Researcher: This site on the bacterial small ribosomal subunit protein bS20 mixes charged and nonpolar side chains along its helices. How does a nanobody cover such a surface without burying charges that have no partner?

The target is: MPNLKSAERRMRKAEKRRRRNRHYKSTMKTFIKKVKNATTREEAEAALKKVYSILDKLVVKGIIHKNRAASYKSKLAQFVNSLPSSSTSQS

The starting nanobody is: EVQLVESGGGLVQPGGSLTLSCAASGFTSDIFWAAWYRQAPGKKRELVAFIILLDITFYMKSVKGRFTISRDNAKNSVYLQMNSLRAEDTAVYYCAAEDDDDDPEYWGQGTLVTVSS

Modelled complex:
Amino acid sequence: MPNLKSAERRMRKAEKRRRRNRHYKSTMKTFIKKVKNATTREEAEAALKKVYSILDKLVVKGIIHKNRAASYKSKLAQFVNSLPSSSTSQS
Amino acid sequence: EVQLVESGGGLVQPGGSLTLSCAASGFTSDIFWAAWYRQAPGKKRELVAFIILLDITFYMKSVKGRFTISRDNAKNSVYLQMNSLRAEDTAVYYCAAEDDDDDPEYWGQGTLVTVSS
Repeated sequence: MPNLKSAERRMRKAEKRRRRNRHYKSTMKTFIKKVKNATTREEAEAALKKVYSILDKLVVKGIIHKNRAASYKSKLAQFVNSLPSSSTSQS
Repeated sequence: EVQLVESGGGLVQPGGSLTLSCAASGFTSDIFWAAWYRQAPGKKRELVAFIILLDITFYMKSVKGRFTISRDNAKNSVYLQMNSLRAEDTAVYYCAAEDDDDDPEYWGQGTLVTVSS
């Protein structure tokens, strides 16, 4: 079974990723709540920028897939864009 | 095998209420993200409400104040309470969810909601 060592290395890496992923989820929850609770567009954008930074770090580190990061960014951006702005918000 | 099953759709008069349910059978762990989408005939699918990670809920403008998303951790289920329904809410409603294992999001078969005067 020539690939057993390779499988064992992958299992250990996956366990390490799960531990790091839990930490980043906690930090990400803090800033996601700030996006939800923002009352101004400026506040929401500032909080969203921090969420983007966390998501980008997770993708670069290989902790999450880029598609998951893009999904989170898209949904939160749709929410932020629905907040009042002078001319660019559209249904 | 993972399966999302929506229920609770039906015909209702304007101003009425419905509760949609989404049961996630076969999930081995927490629902990290769940959402309700809807698609009216000939329209693009649109996001309605979502709950992310813990109990952080978001609502799109068209439904805020009328709809409530909630989660029952013990049953791995997600609910959408829809109040003050309008004809514009007529659509097939879909539940979507992801678990913690970086799997693709799973989707239910849809449940039809018809609001007719």

Modeller: We can compare each candidate with the parent, meaning the best design so far. None of these binders has been made or assayed, so structures and binding effects alike are predictions. Numbering is sequential along each chain, not by an antibody scheme.

Researcher: Take L54E in the binder's CDR2, where the leucine has no stable contact with the target.

Modeller: It is disfavored by the calculation. No reliable bound arrangement emerges, so the contacts offer no explanation.

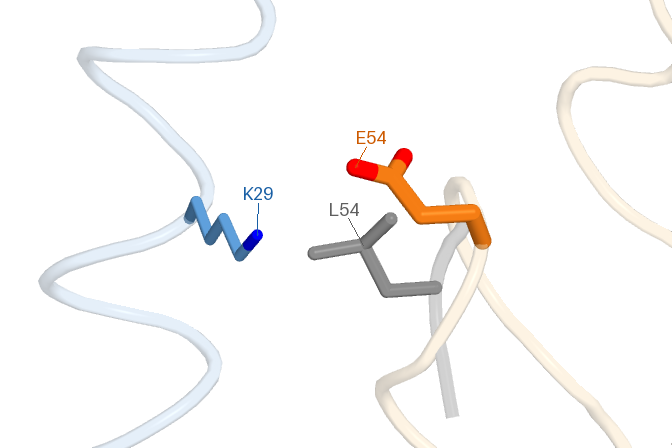
L54E beside target K29, with the old side chain gray, the new one orange and target residues blue. The close-ups each come from a single predicted structure, whose polar contacts are dashed; the text follows the consensus of the predictions, so the two can differ.

Researcher: What about F58M? This CDR2 ring rests against target I32, V35, K36, L76 and F79.

Modeller: It performs about like the parent in silico, so F58 stays. Methionine keeps all those contacts except target I32, perhaps because its flexible chain adapts to the space the ring fills.

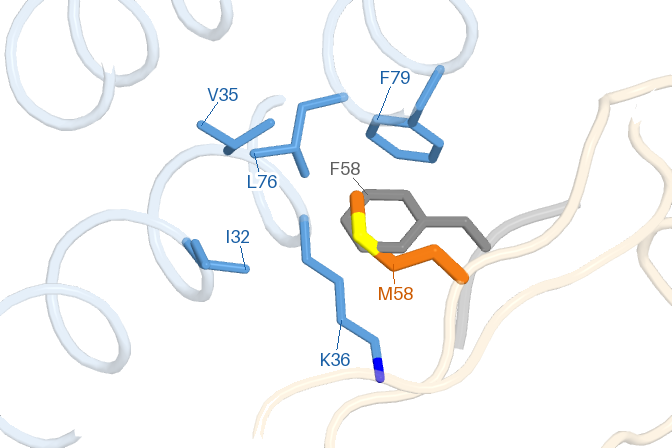
F58M among target I32, V35, K36, L76 and F79.

Researcher: In CDR3, D102 lies against target H65. How does D102H fare?

Modeller: It outperforms the parent in silico and takes its place. The histidine also lies against target H65, so no new partner explains the gain. A small polar ring may suit that neighbor better than a carboxylate does.

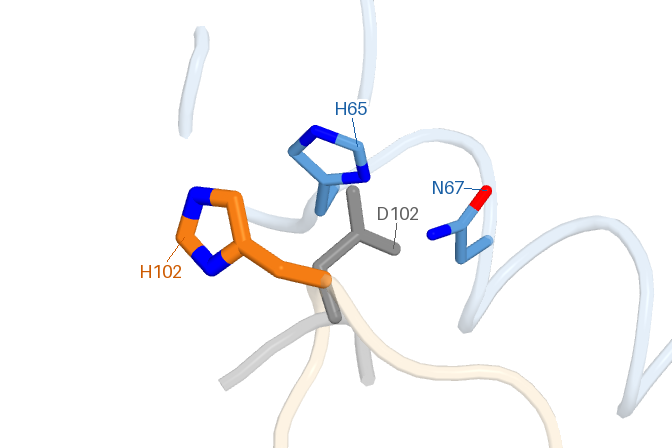
D102H with target H65 and N67.

Researcher: And F58W together with E98W? F58 covers its largely nonpolar patch, while E98 in CDR3 leans on target R68 and forms a salt bridge with it.

Modeller: The pair is computed to be strongly unfavorable, and no dependable complex is predicted. Crowding at 58 or the loss of the charge at 98 could be responsible, but this candidate cannot separate them.

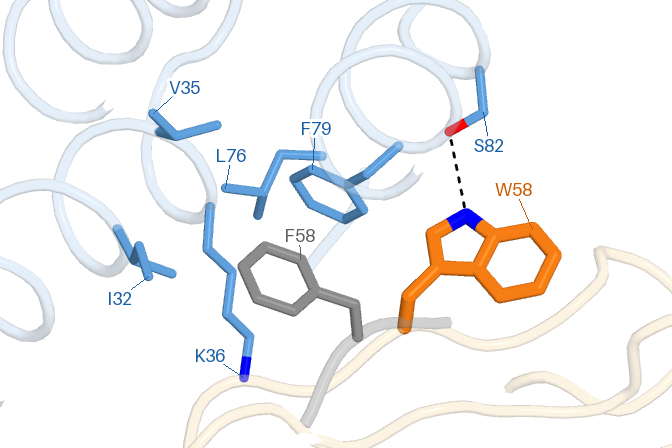
F58W with target I32, V35, K36, L76, F79 and S82.

Researcher: L53D changes a CDR2 leucine that touches target K25, M28, K29 and I32. What happens?

Modeller: That candidate is less likely to bind, by the model. Aspartate touches only target K25. Elsewhere, binder L47 loses target Q78, and binder F50 and M60 lose target F79. A short, charged side chain is probably poor cover for methionine and isoleucine, even with lysines nearby.

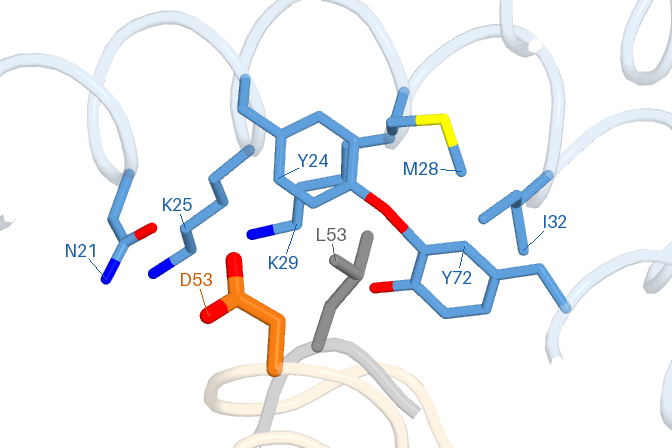
L53D with target residues including K25, M28, K29 and I32.

Researcher: What does H102F do, at the histidine resting on target H65?

Modeller: It underperforms badly in silico, and the binder cannot be placed with confidence. A ring alone is apparently not enough here. Histidine's smaller size or its polar nitrogens may matter.

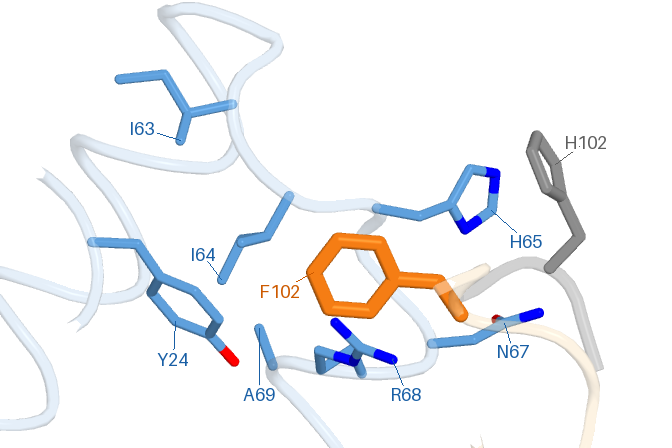
H102F with target residues including I64, H65 and R68.

Researcher: F50 in CDR2 sits against target K75, L76 and F79. What about F50Y?

Modeller: This mutation is heavily disfavored by the calculation, with no trustworthy structure to inspect. Tyrosine adds only a hydroxyl, which may lack either room or a hydrogen-bond partner against that surface.

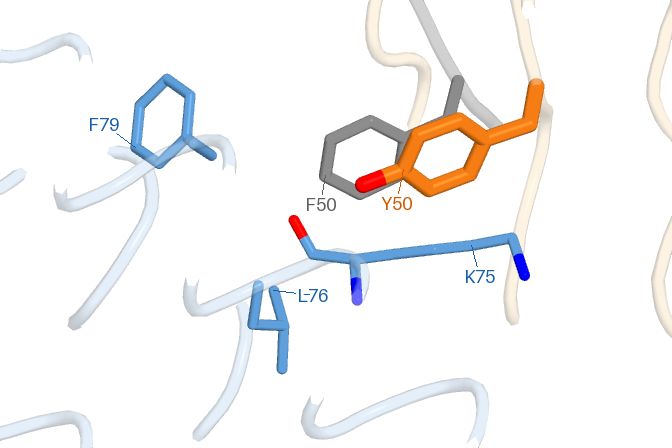
F50Y with target K75, L76 and F79.

Researcher: D103 in CDR3 only grazes target N67. How does D103N compare?

Modeller: It is computed to be unfavorable. Asparagine makes no lasting target contact, although binder D100 gains a salt bridge with target R68. Those changes do not readily explain the decline.

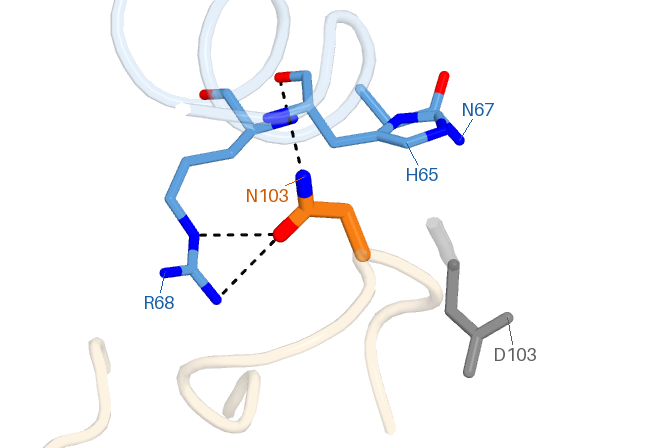
D103N with target H65, N67 and R68.

Researcher: In CDR1, F32 reaches target N21, Y24, R68 and Y72. What comes of F32I?

Modeller: By the model, binding becomes less likely. Isoleucine retains only target R68, and binder D100 again gains a salt bridge to that arginine. The shorter, branched side chain presumably cannot span the surface that the ring covers.

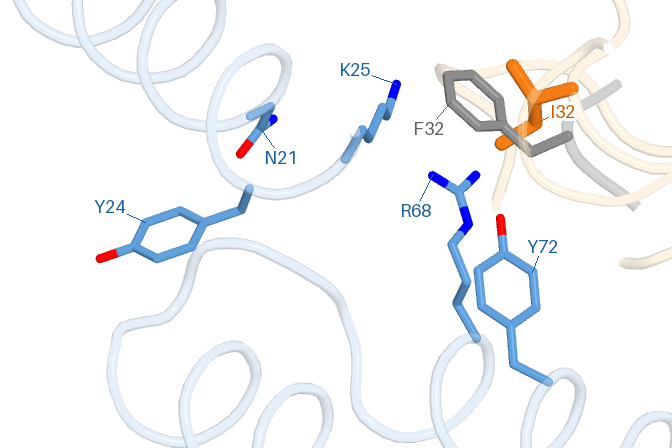
F32I with target N21, Y24, K25, R68 and Y72.

Researcher: E105W replaces a CDR3 glutamate that forms a salt bridge with target K75. What is the result?

Modeller: The candidate underperforms its parent by a wide margin in silico and yields no convincing complex. Tryptophan cannot balance the lysine's charge, and its bulk may add to the cost.

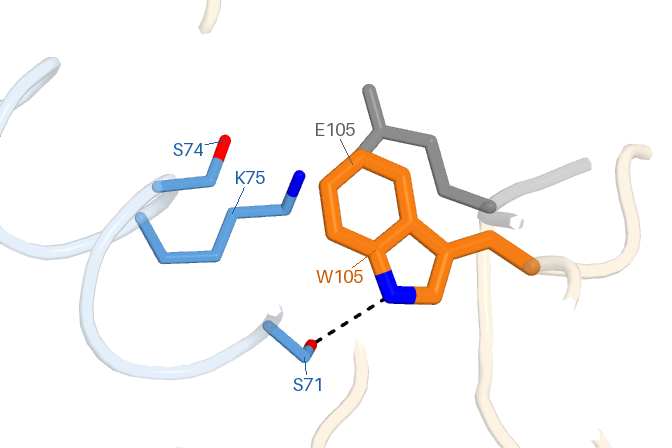
E105W with target S71, S74 and K75.

Researcher: Back at binder F58, which meets target I32, V35, K36, L76 and F79, how does F58Y do?

Modeller: It is computed to be highly unfavorable, and the binder's placement is uncertain. The likely problem is a hydroxyl pushed into a mostly nonpolar patch, where it would give up water for little return.

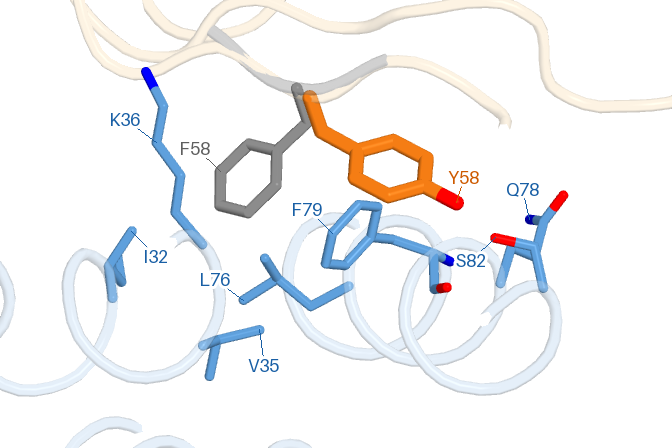
F58Y with target residues including I32, V35, L76 and F79.

Researcher: And F58L, replacing the same ring on the same patch?

Modeller: That candidate is far less likely to bind, by the model, again without a reliable structure. Since methionine is tolerated, being nonpolar seems insufficient. Leucine's branched shape may lack the necessary reach or fit.

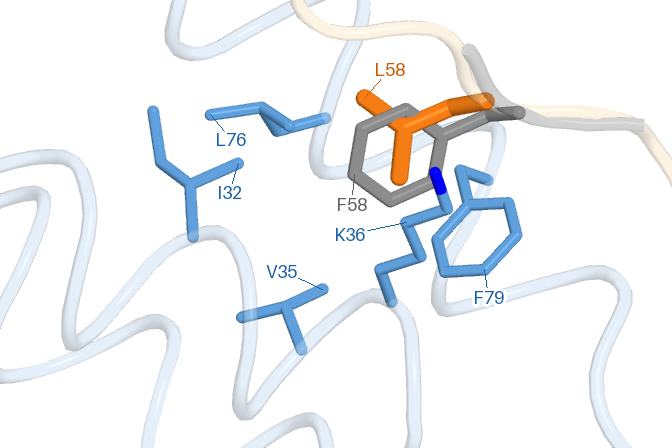
F58L among target I32, V35, K36, L76 and F79.

Researcher: W33 in CDR1 lies against target Y72 and K75. What does W33N do?

Modeller: It is favored by the calculation, and joins H102 in the new parent. Asparagine gives up target K75 but still touches target Y72 and adds a hydrogen bond to it. That directed polar contact may be worth more here than tryptophan's broad surface.

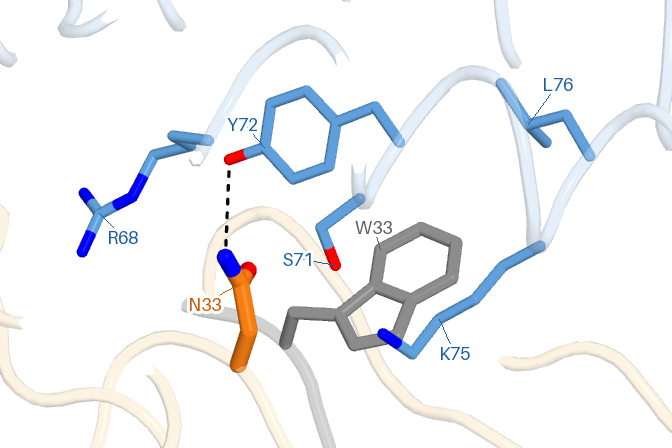
W33N with target R68, S71, Y72, K75 and L76.

Researcher: In this parent, binder D103 just brushes target R68. How does D103N fare now?

Modeller: Here it is strongly disfavored by the calculation, and no credible bound arrangement appears. So faint a contact does not explain so large an effect. Losing a negative charge against a basic target might contribute.

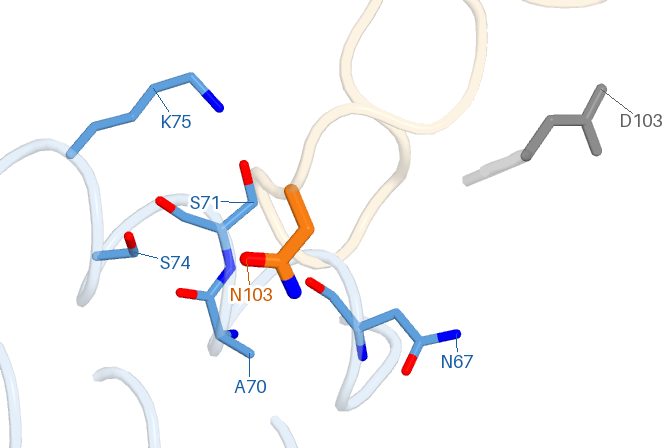
D103N with target N67, A70, S71, S74 and K75.

Researcher: What about L54E and D103N together? Binder L54 still has no stable target contact, and D103 has only that light touch on target R68.

Modeller: Together they outperform the parent in silico, and both are carried forward. E54 forms a salt bridge with target K25, N103 has no persistent partner, and binder I52 gains contact with target L76. Only E54 separates this from the previous candidate, so it appears to help when N103 is present, perhaps by restoring the lost charge where it can pair. L54E alone underperforms in the starting design and has no separate comparison in this parent, so whether it needs N103 is unresolved.

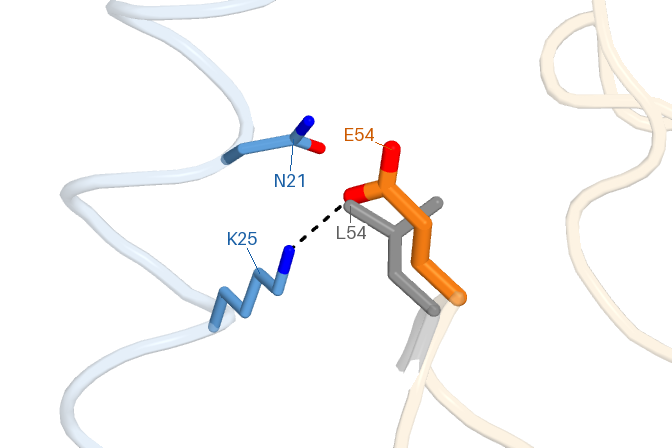
L54E with target N21 and K25.

Researcher: Consider F50M with H102W. Binder F50 now touches target K75 and L76, and H102 touches target I64.

Modeller: The combination is computed to be very unfavorable. Methionine keeps both partners and tryptophan reaches target I64, H65 and R68, while binder I52 loses target L76. The bulkier ring or the loss of the flat one might shift the fit, but neither mutation can be blamed alone.

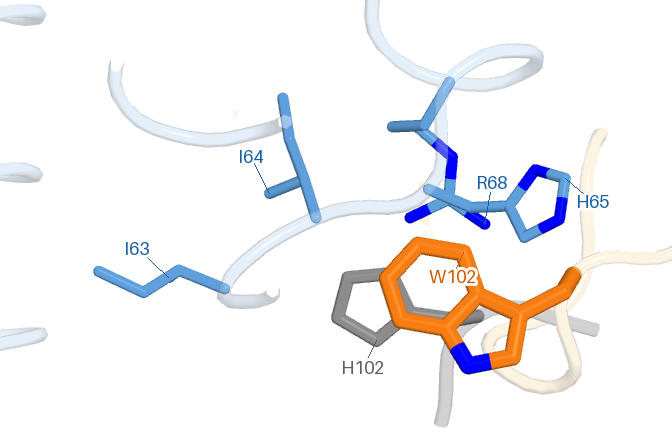
H102W with target I63, I64, H65 and R68.

Researcher: Which design ranks highest overall?

Modeller: The one carrying W33N, L54E, D102H and D103N. It far outperforms the start in silico, though its predicted interface is only moderately confident.

Its sequence is: EVQLVESGGGLVQPGGSLTLSCAASGFTSDIFNAAWYRQAPGKKRELVAFIILEDITFYMKSVKGRFTISRDNAKNSVYLQMNSLRAEDTAVYYCAAEDDDHNPEYWGQGTLVTVSS

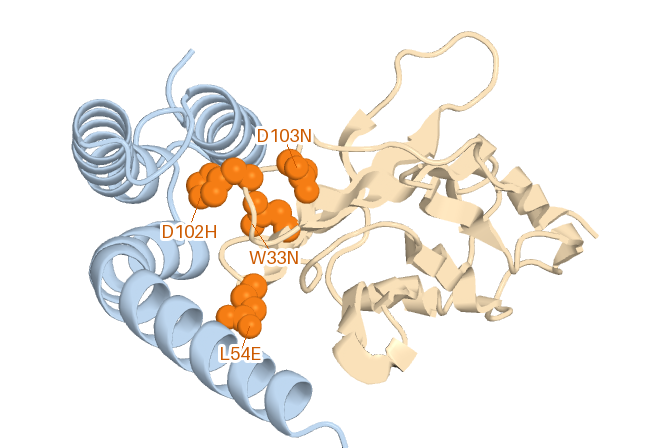
The whole final complex, with the target pale blue, the binder pale orange and the side chains that differ from the start as orange spheres.

Researcher: So what does this target want from a binder?

Modeller: The predictions favor a nonpolar CDR2 core, with binder F50, I52, L53, I56 and F58 covering target M28, I32, L76 and F79, and framework L47 and M60 alongside. Shape appears to matter: position 58 accepts phenylalanine or methionine, 50 prefers phenylalanine to tyrosine, and 53 prefers leucine to aspartate.

Around that core, they favor acidic side chains facing the target's basic ones. Binder E54, D55, E98 and E105 pair with target K25, K29, R68 and K75, respectively. They also favor phenylalanine at binder position 32, a hydrogen-bonding asparagine at 33 against target Y72, and histidine at 102.

They disfavor hydroxyls on the core rings, leucine at 58, phenylalanine at 102 and tryptophan in place of the salt bridge at 105. Charge changes at 54 and 103 are best judged in combination, because their predicted effect depends on the rest of the binder.